# Mutating a nanobody against a putative pre-16S rRNA nuclease

The target was a putative pre-16S rRNA nuclease from a Vulcanimicrobiota bacterium, possibly just one domain of it.

Target: MIMALDVGSRRIGVAIAQRGSQLAIPLATIERGSRRDDLAQIQRYLDSYAVDELVIGDPLTLAGERGVAARAMDSFVEEVRRIFGGAIHRVDERMTTAQATKTLIAADVSRRKRRGIVDRMAAALILETFLATRRFDS

Starting nanobody (numbered sequentially): QVQLVESGGGLVQAGGSLRLSCVVSGSIPSNYIGGWYRQAPGKQRELVAAISSKGGTLYVDSVKGRFTISKDNAKKTVYLQMNSLKPEDTADYFCNLDQFDYDMTDVWGQGTQVTVSS

Structure prediction before any mutation:
């Protein structure tokens, strides 16, 4: 399995796909706590779905610069590498429909109540972007 | 408003088969993912299988080769054919529909119990 993470300040969206598939499934939303608790929940999904590869969104600025969020993500990824021996891929979130959709929903008060759903669906859109790029490798 | 109704659960001996049905009432979006999830007592709900509006499928390793997900658009129904059932398959099974067209939402059914005796 390939798993994608949409790592936000309050929640982590989780999606999965099978190798050789273009279908990404929104799987879960992790409510963030301590870094150790977050990693424990991620480890549980990695083991439960026999995950071989991770895909993580890269929170660049609109100008493509690495701000505070991108540096914090680098630290988080290094901690994930200590618990996960498979490949870790970064996907530029600026180029995914996931970021545009999250922005539109955040502006709509009636939809803010659905943030957990939005986070795991955003993870699925990140994973679809990665899978689309990969299928030209064969 | 979209609603999901699961059926087809029950008690079956190991090695047996069941077919779960998930009937969708209301309008089905053109871009969706239909899924079957299960939850055993004291455990988190886990994905079993999924099917997209375009016909792509995903199966978790524990059910691959034994379970088949399918859809019938005319009947607005998503099926899970479960063969070679094991006691480990005992759980509440839930149908889900993830909608991507214009409002990122999901819909869940009430569940149907599957019990596999040894």
């Amino acid at each position: 399995m390939i798993m994608a993470l949409d790592v936000g300040s309050r929640r982590i969206g989780v999606a999965i796909a099978q190798r050789g598939s273009q279908l990404a499934i929104p799987l879960a939303t992790i409510e963030r706590g301590s870094r150790r608790d977050d990693l424990a929940q991620i480890q549980r999904y990695l083991d439960s779905y026999a995950v071989d590869e991770l895909v993580i969104g890269d929170p660049l600025t609109l100008a493509g610069e690495r701000g505070v969020a991108a540096r914090a993500m680098d630290s988080f990824v290094e901690e994930v590498r200590r618990i996960f021996g498979g490949a870790i891929h970064r996907v530029d979130e600026r180029m995914t429909t996931a970021q545009a959709t999250k922005t539109l929903i955040a502006a709509d008060v009636s939809r803010r109540k659905r943030r957990g759903i939005v986070d795991r669906m955003a993870a699925a859109l990140i994973l679809e972007t990665f899978l689309a790029t990969r299928r030209f490798d064969s | 408003q979209v609603q999901l109704v699961e059926s087809g659960g029950g008690l079956v001996q190991a090695g047996g088969s069941l077919r779960l049905s998930c009937v969708v009432s209301g309008s089905i979006p053109s871009n969706y993912i239909g899924g079957w999830y299960r939850q055993a007592p004291g455990k988190q709900r886990e994905l079993v299988a999924a099917i997209s509006s375009k016909g792509g499928t995903l199966y978790v390793d524990s059910v691959k080769g034994r379970f088949t997900i399918s859809k019938d658009n005319a009947k607005k129904t998503v099926y899970l054919q479960m063969n070679s059932l094991k006691p480990e398959d005992t759980a509440d099974y839930f149908c889900n529909l993830d909608q991507f067209d214009y409002d990122m939402t999901d819909v869940w059914g009430q569940g149907t119990q599957v019990t596999v005796s040894s």

Every structure here was computed, and every statement about binding comes from a prediction rather than a measurement.

1. The first variant was D98→Y + M104→P, both in the nanobody's CDR3. D98 had rested against the target's M121, and M104 against its T101, I105 and M121. By the model, the variant was more likely to bind, and it became the template, the design on which further mutations were made. Y98 reached the target's P26, I117 and M121, while P104 kept I105 and M121. This greasy patch probably suited an aromatic ring better than a charge.

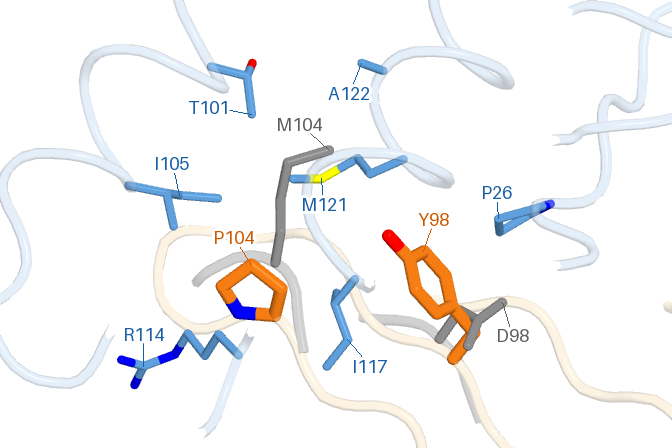
D98→Y + M104→P near the target's P26, I105, I117 and M121, with old side chains gray, new ones orange and target residues blue. These views use one predicted model apiece and draw its polar contacts as dashes; the discussion ignores those that don't recur across predictions.

2. Y98→M + P104→M revisited both residues, which together covered the target's P26, I105, I117 and M121. Expected affinity hardly moved, so the template stayed. M98 touched only the target's P26, joined there by the nanobody's F100, and M104 returned to T101 and I105. This variant differed from the start only at position 98, suggesting that replacing the aspartate explained much of the earlier gain.

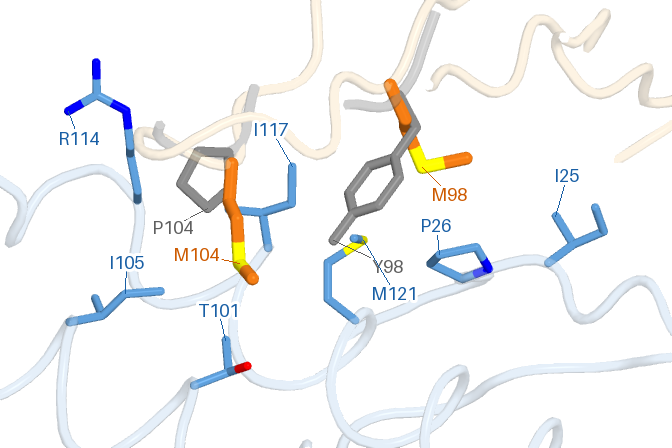
Y98→M + P104→M beside the target's P26, T101, I105 and M121.

3. L58→R + Y59→R changed CDR2, where L58 lay against the target's M1, A17 and Q18, and Y59 made a backbone hydrogen bond to Q18. The model judged this variant far less likely to bind and could not place it confidently. Burying a charge where leucine had fitted was a plausible cause.

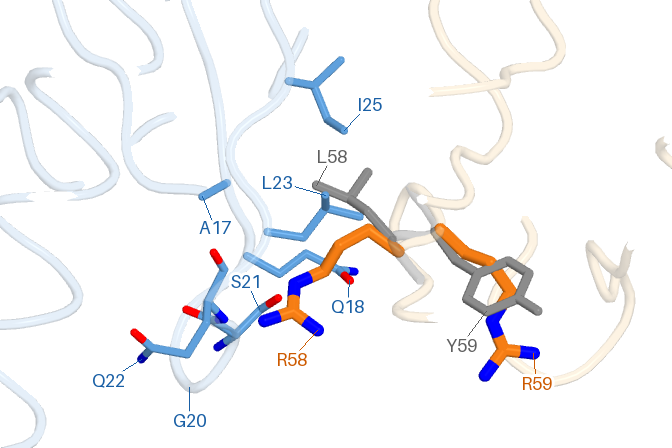
L58→R + Y59→R laid over the template's pose, near the target's A17, Q18 and I25.

4. Y59→R + P104→S altered the residue bonded to the target's Q18 and the proline against its I105 and M121. The pair was expected to reduce affinity. R59 kept the backbone bond, but S104 only grazed the target's I105, I117 and M121. Small, polar serine probably covered that hydrophobic surface poorly.

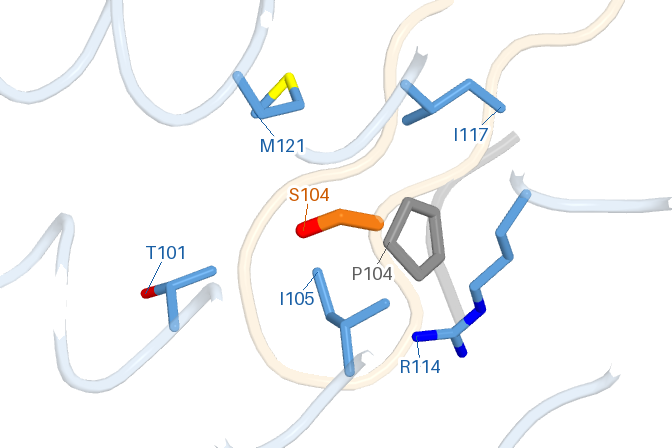
P104→S with the target's I105, I117 and M121.

5. L58→Y + Y98→L replaced the leucine on the target's M1, A17 and Q18 and the tyrosine on its P26, I117 and M121. Predicted affinity fell sharply, and no reliable pose emerged. Tyrosine may have been too bulky or polar for position 58, though the two mutations could not be separated.

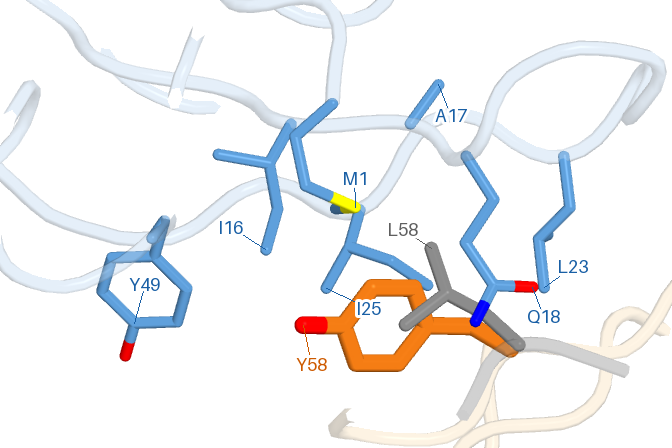
L58→Y among the target's M1, I16, A17, Q18 and I25.

6. Y59→P + P104→S again involved the backbone bond to the target's Q18 and the contact with its I105 and M121. This variant was much less likely to bind, by the model, which found no convincing placement. It differed from variant 4 only at position 59. Proline lacks a backbone NH and restricts the chain, so it may have disrupted the bond that arginine preserved.

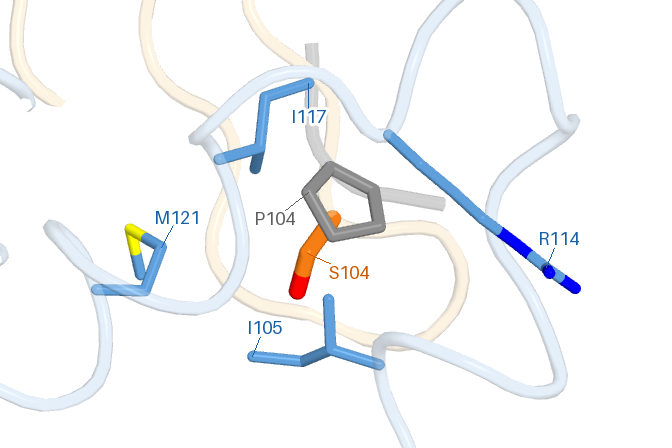
P104→S near the target's I105, R114, I117 and M121.

7. Next came I33→G + D103→F. I33, in CDR1, had leaned on the target's L23 and I25, and D103 had formed a salt bridge with its R114. A large loss of affinity was expected, and the pose was uncertain. Removing either the hydrophobic side chain or the charge pair could have been responsible.

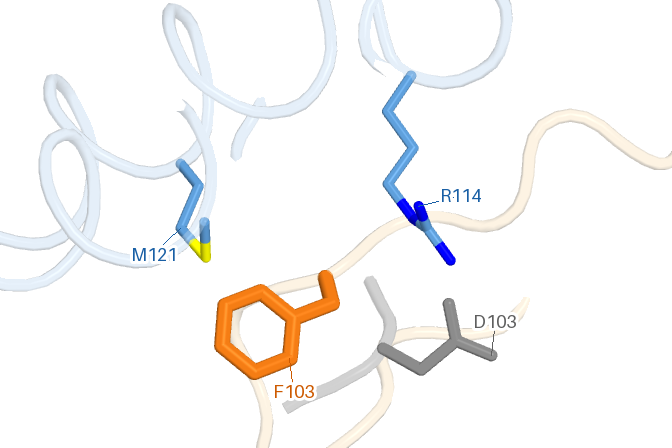
D103→F superimposed on the template's pose, by the target's R114 and M121.

8. In G56→R + D106→K, the CDR2 glycine had only brushed the target's L23, while the CDR3 aspartate touched its I117 and paired with R120. The model rated binding far less likely and settled on no dependable pose. Lysine would have faced the target's R120 with a like charge, making repulsion a reasonable explanation.

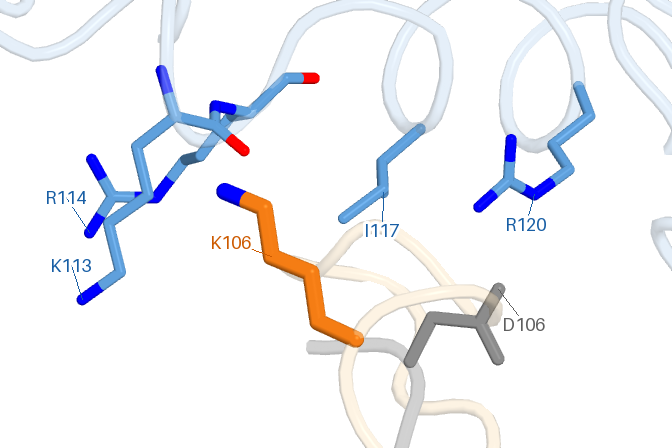
D106→K laid over the template's pose, near the target's K113, R114, I117 and R120.

9. G56→K + D106→E changed the same positions, one beside the target's L23 and the other on its I117 and R120. Predicted affinity was essentially unchanged, and the template was retained. K56 settled against the target's L23, and E106 kept the salt bridge to R120. Since position 56 accepted a positive residue here, the charge reversal at 106 looked the likelier problem in variant 8.

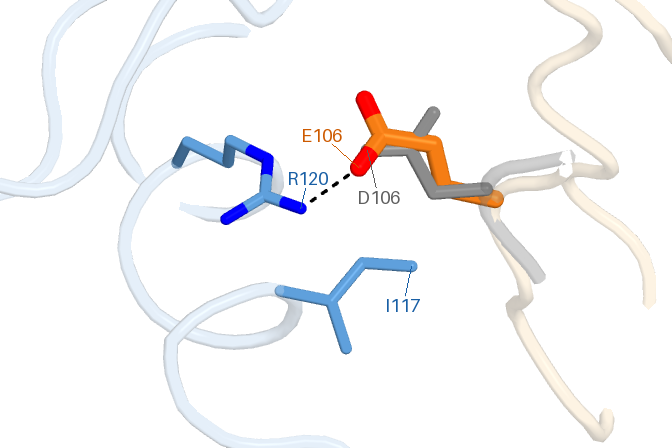
D106→E beside the target's I117 and R120.

10. L58→Q + P104→F swapped the leucine against the target's M1, A17 and Q18 and the proline against its I105 and M121. The mutations were expected to reduce affinity greatly, and the complex could not be modelled with confidence. Glutamine may have been too polar for its site, or phenylalanine too large for the other.

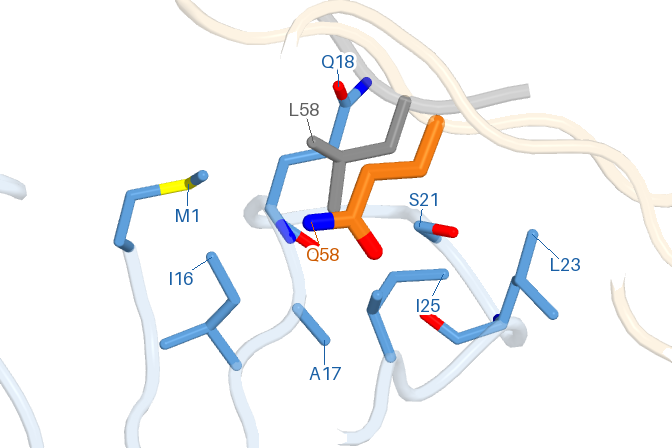
L58→Q among the target's M1, I16, A17, Q18 and I25.

11. S52→L + P104→F combined a change at a CDR2 serine, in light contact with the target's L23, with the same replacement next to its I105 and M121. Binding became much less likely, by the model, with no trustworthy pose. Both variants carrying F104 had fared this way, hinting that a rigid, bulky ring did not fit, although it was never tested alone.

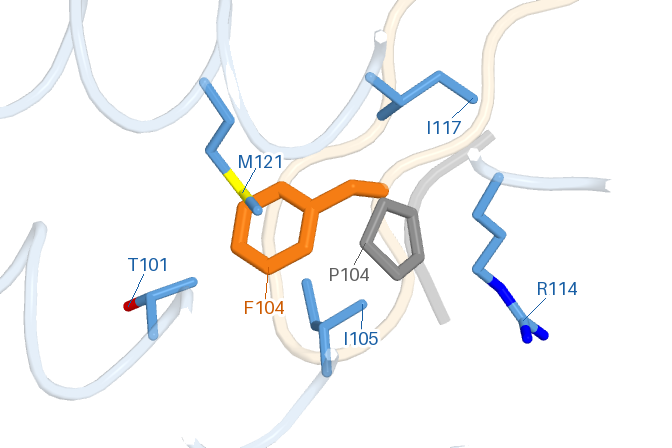
P104→F superimposed on the template's pose, near the target's T101, I105 and M121.

12. Y98→M + T105→G replaced the tyrosine on the target's P26, I117 and M121 and a CDR3 threonine that skimmed its I117. This pair was expected to enhance affinity, and the variant became the new template. M98 held all three contacts, while G105 lightly touched the target's I117 and M121. The nanobody's F100 gained contact with the target's P26, and its framework Q44 hydrogen-bonded to the target's R44. Glycine may have let the loop settle around the methionine, but neither mutation could be credited alone.

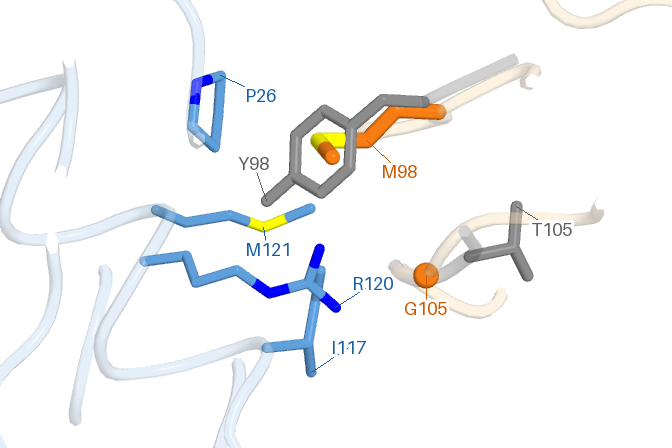
Y98→M + T105→G by the target's P26, I117, R120 and M121.

13. I33→V + L58→F altered two residues on the target's I25, with L58 now also touching its M1, I16, A17 and Q18. The variant was less likely to bind, according to the model. F58 kept the leucine's partners, but V33 scarcely reached the target's I25, and the nanobody's M98 lost the target's M121. The shorter valine may have loosened the packing, or the larger ring may have shifted the fit.

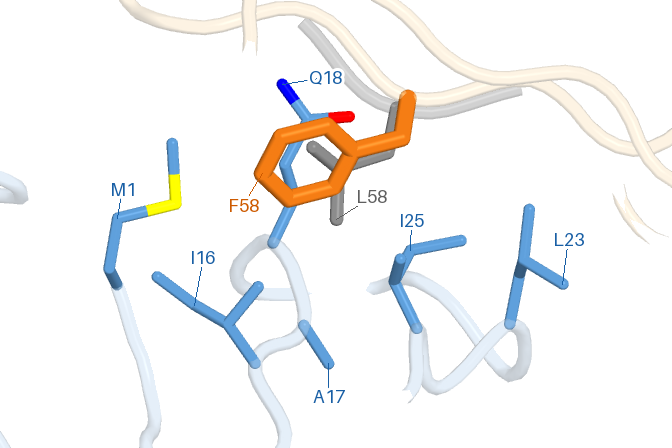
L58→F among the target's M1, I16, A17, Q18 and I25.

14. D101→G + D106→E changed two CDR3 aspartates, the first without a steady partner and the second paired with the target's R120. The modelled likelihood of binding stayed about level, so neither was kept. G101 grazed the target's I105, and E106 held the salt bridge while touching I117. The nanobody's Y102 gained contact with the target's L104, and its P104 made a backbone bond to the target's R114. Losing the Q44 hydrogen bond and M98's contact with the target's M121 may have offset these gains.

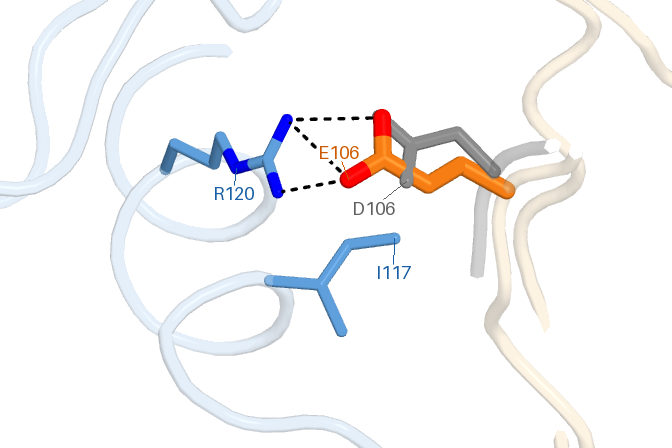
D106→E with the target's I117 and R120.

15. A50→H + S52→R enlarged two CDR2 residues that sat against the target's I25 and L23, respectively. A steep drop in affinity was predicted, with no credible pose. Large polar side chains probably crowded this close hydrophobic contact. Both variants that enlarged S52 had fared badly, though each carried a second mutation.

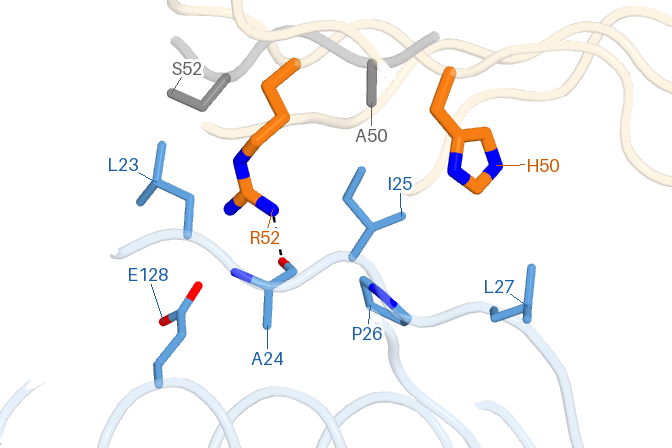
A50→H + S52→R near the target's L23, A24, I25 and P26.

16. G56→P + Y59→R changed the glycine at the edge of the target's L23 and the tyrosine bonded to its Q18. By the model, binding was about as likely as before, and the template stood. P56 rested on the target's L23, and R59 kept the backbone bond. The nanobody's L58 lost the target's I16 and I25, and the Q44 hydrogen bond disappeared. The tolerance for R59 pointed toward R58 and S104 as the liabilities in variants 3 and 4.

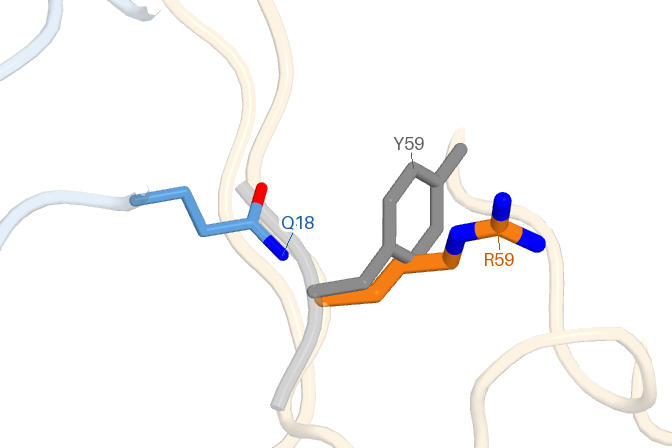
Y59→R beside the target's Q18.

The best design was variant 12, carrying D98→M + M104→P + T105→G relative to the start. It was predicted to be far more likely to bind than the starting nanobody, although confidence in its interface was only moderate.

Final nanobody: QVQLVESGGGLVQAGGSLRLSCVVSGSIPSNYIGGWYRQAPGKQRELVAAISSKGGTLYVDSVKGRFTISKDNAKKTVYLQMNSLKPEDTADYFCNLMQFDYDPGDVWGQGTQVTVSS

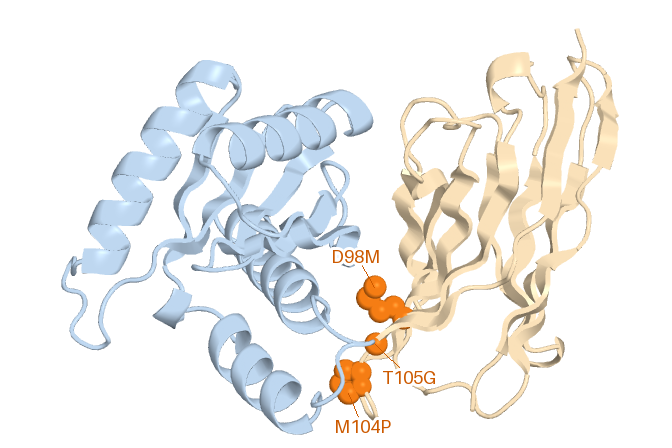
The final complex, with the target pale blue, the nanobody pale orange and side chains that differ from the start as orange spheres.

For this target, the predictions favored hydrophobic coverage of two patches. On the target's P26, I105, I117 and M121, that meant methionine or tyrosine at nanobody position 98, the unchanged F100, and proline or methionine at 104. The best design paired M98 with G105. Around the target's I16, L23 and I25, the predictions favored keeping the nanobody's I33, L58 and small A50 and S52. Framework residues L47 and V60 lay against the target's Y49, but were never varied.

The favored polar contacts were an acid at nanobody position 106 facing the target's R120, D103 facing its R114, and a backbone at 59 able to bond to its Q18. Positions 56 and 101 appeared more forgiving. The predictions argued against lysine at 106, proline at 59, serine or phenylalanine at 104, bulk at 50 and 52, shrinking I33 and replacing L58. Because mutations came in pairs, most of these warnings remained inferences.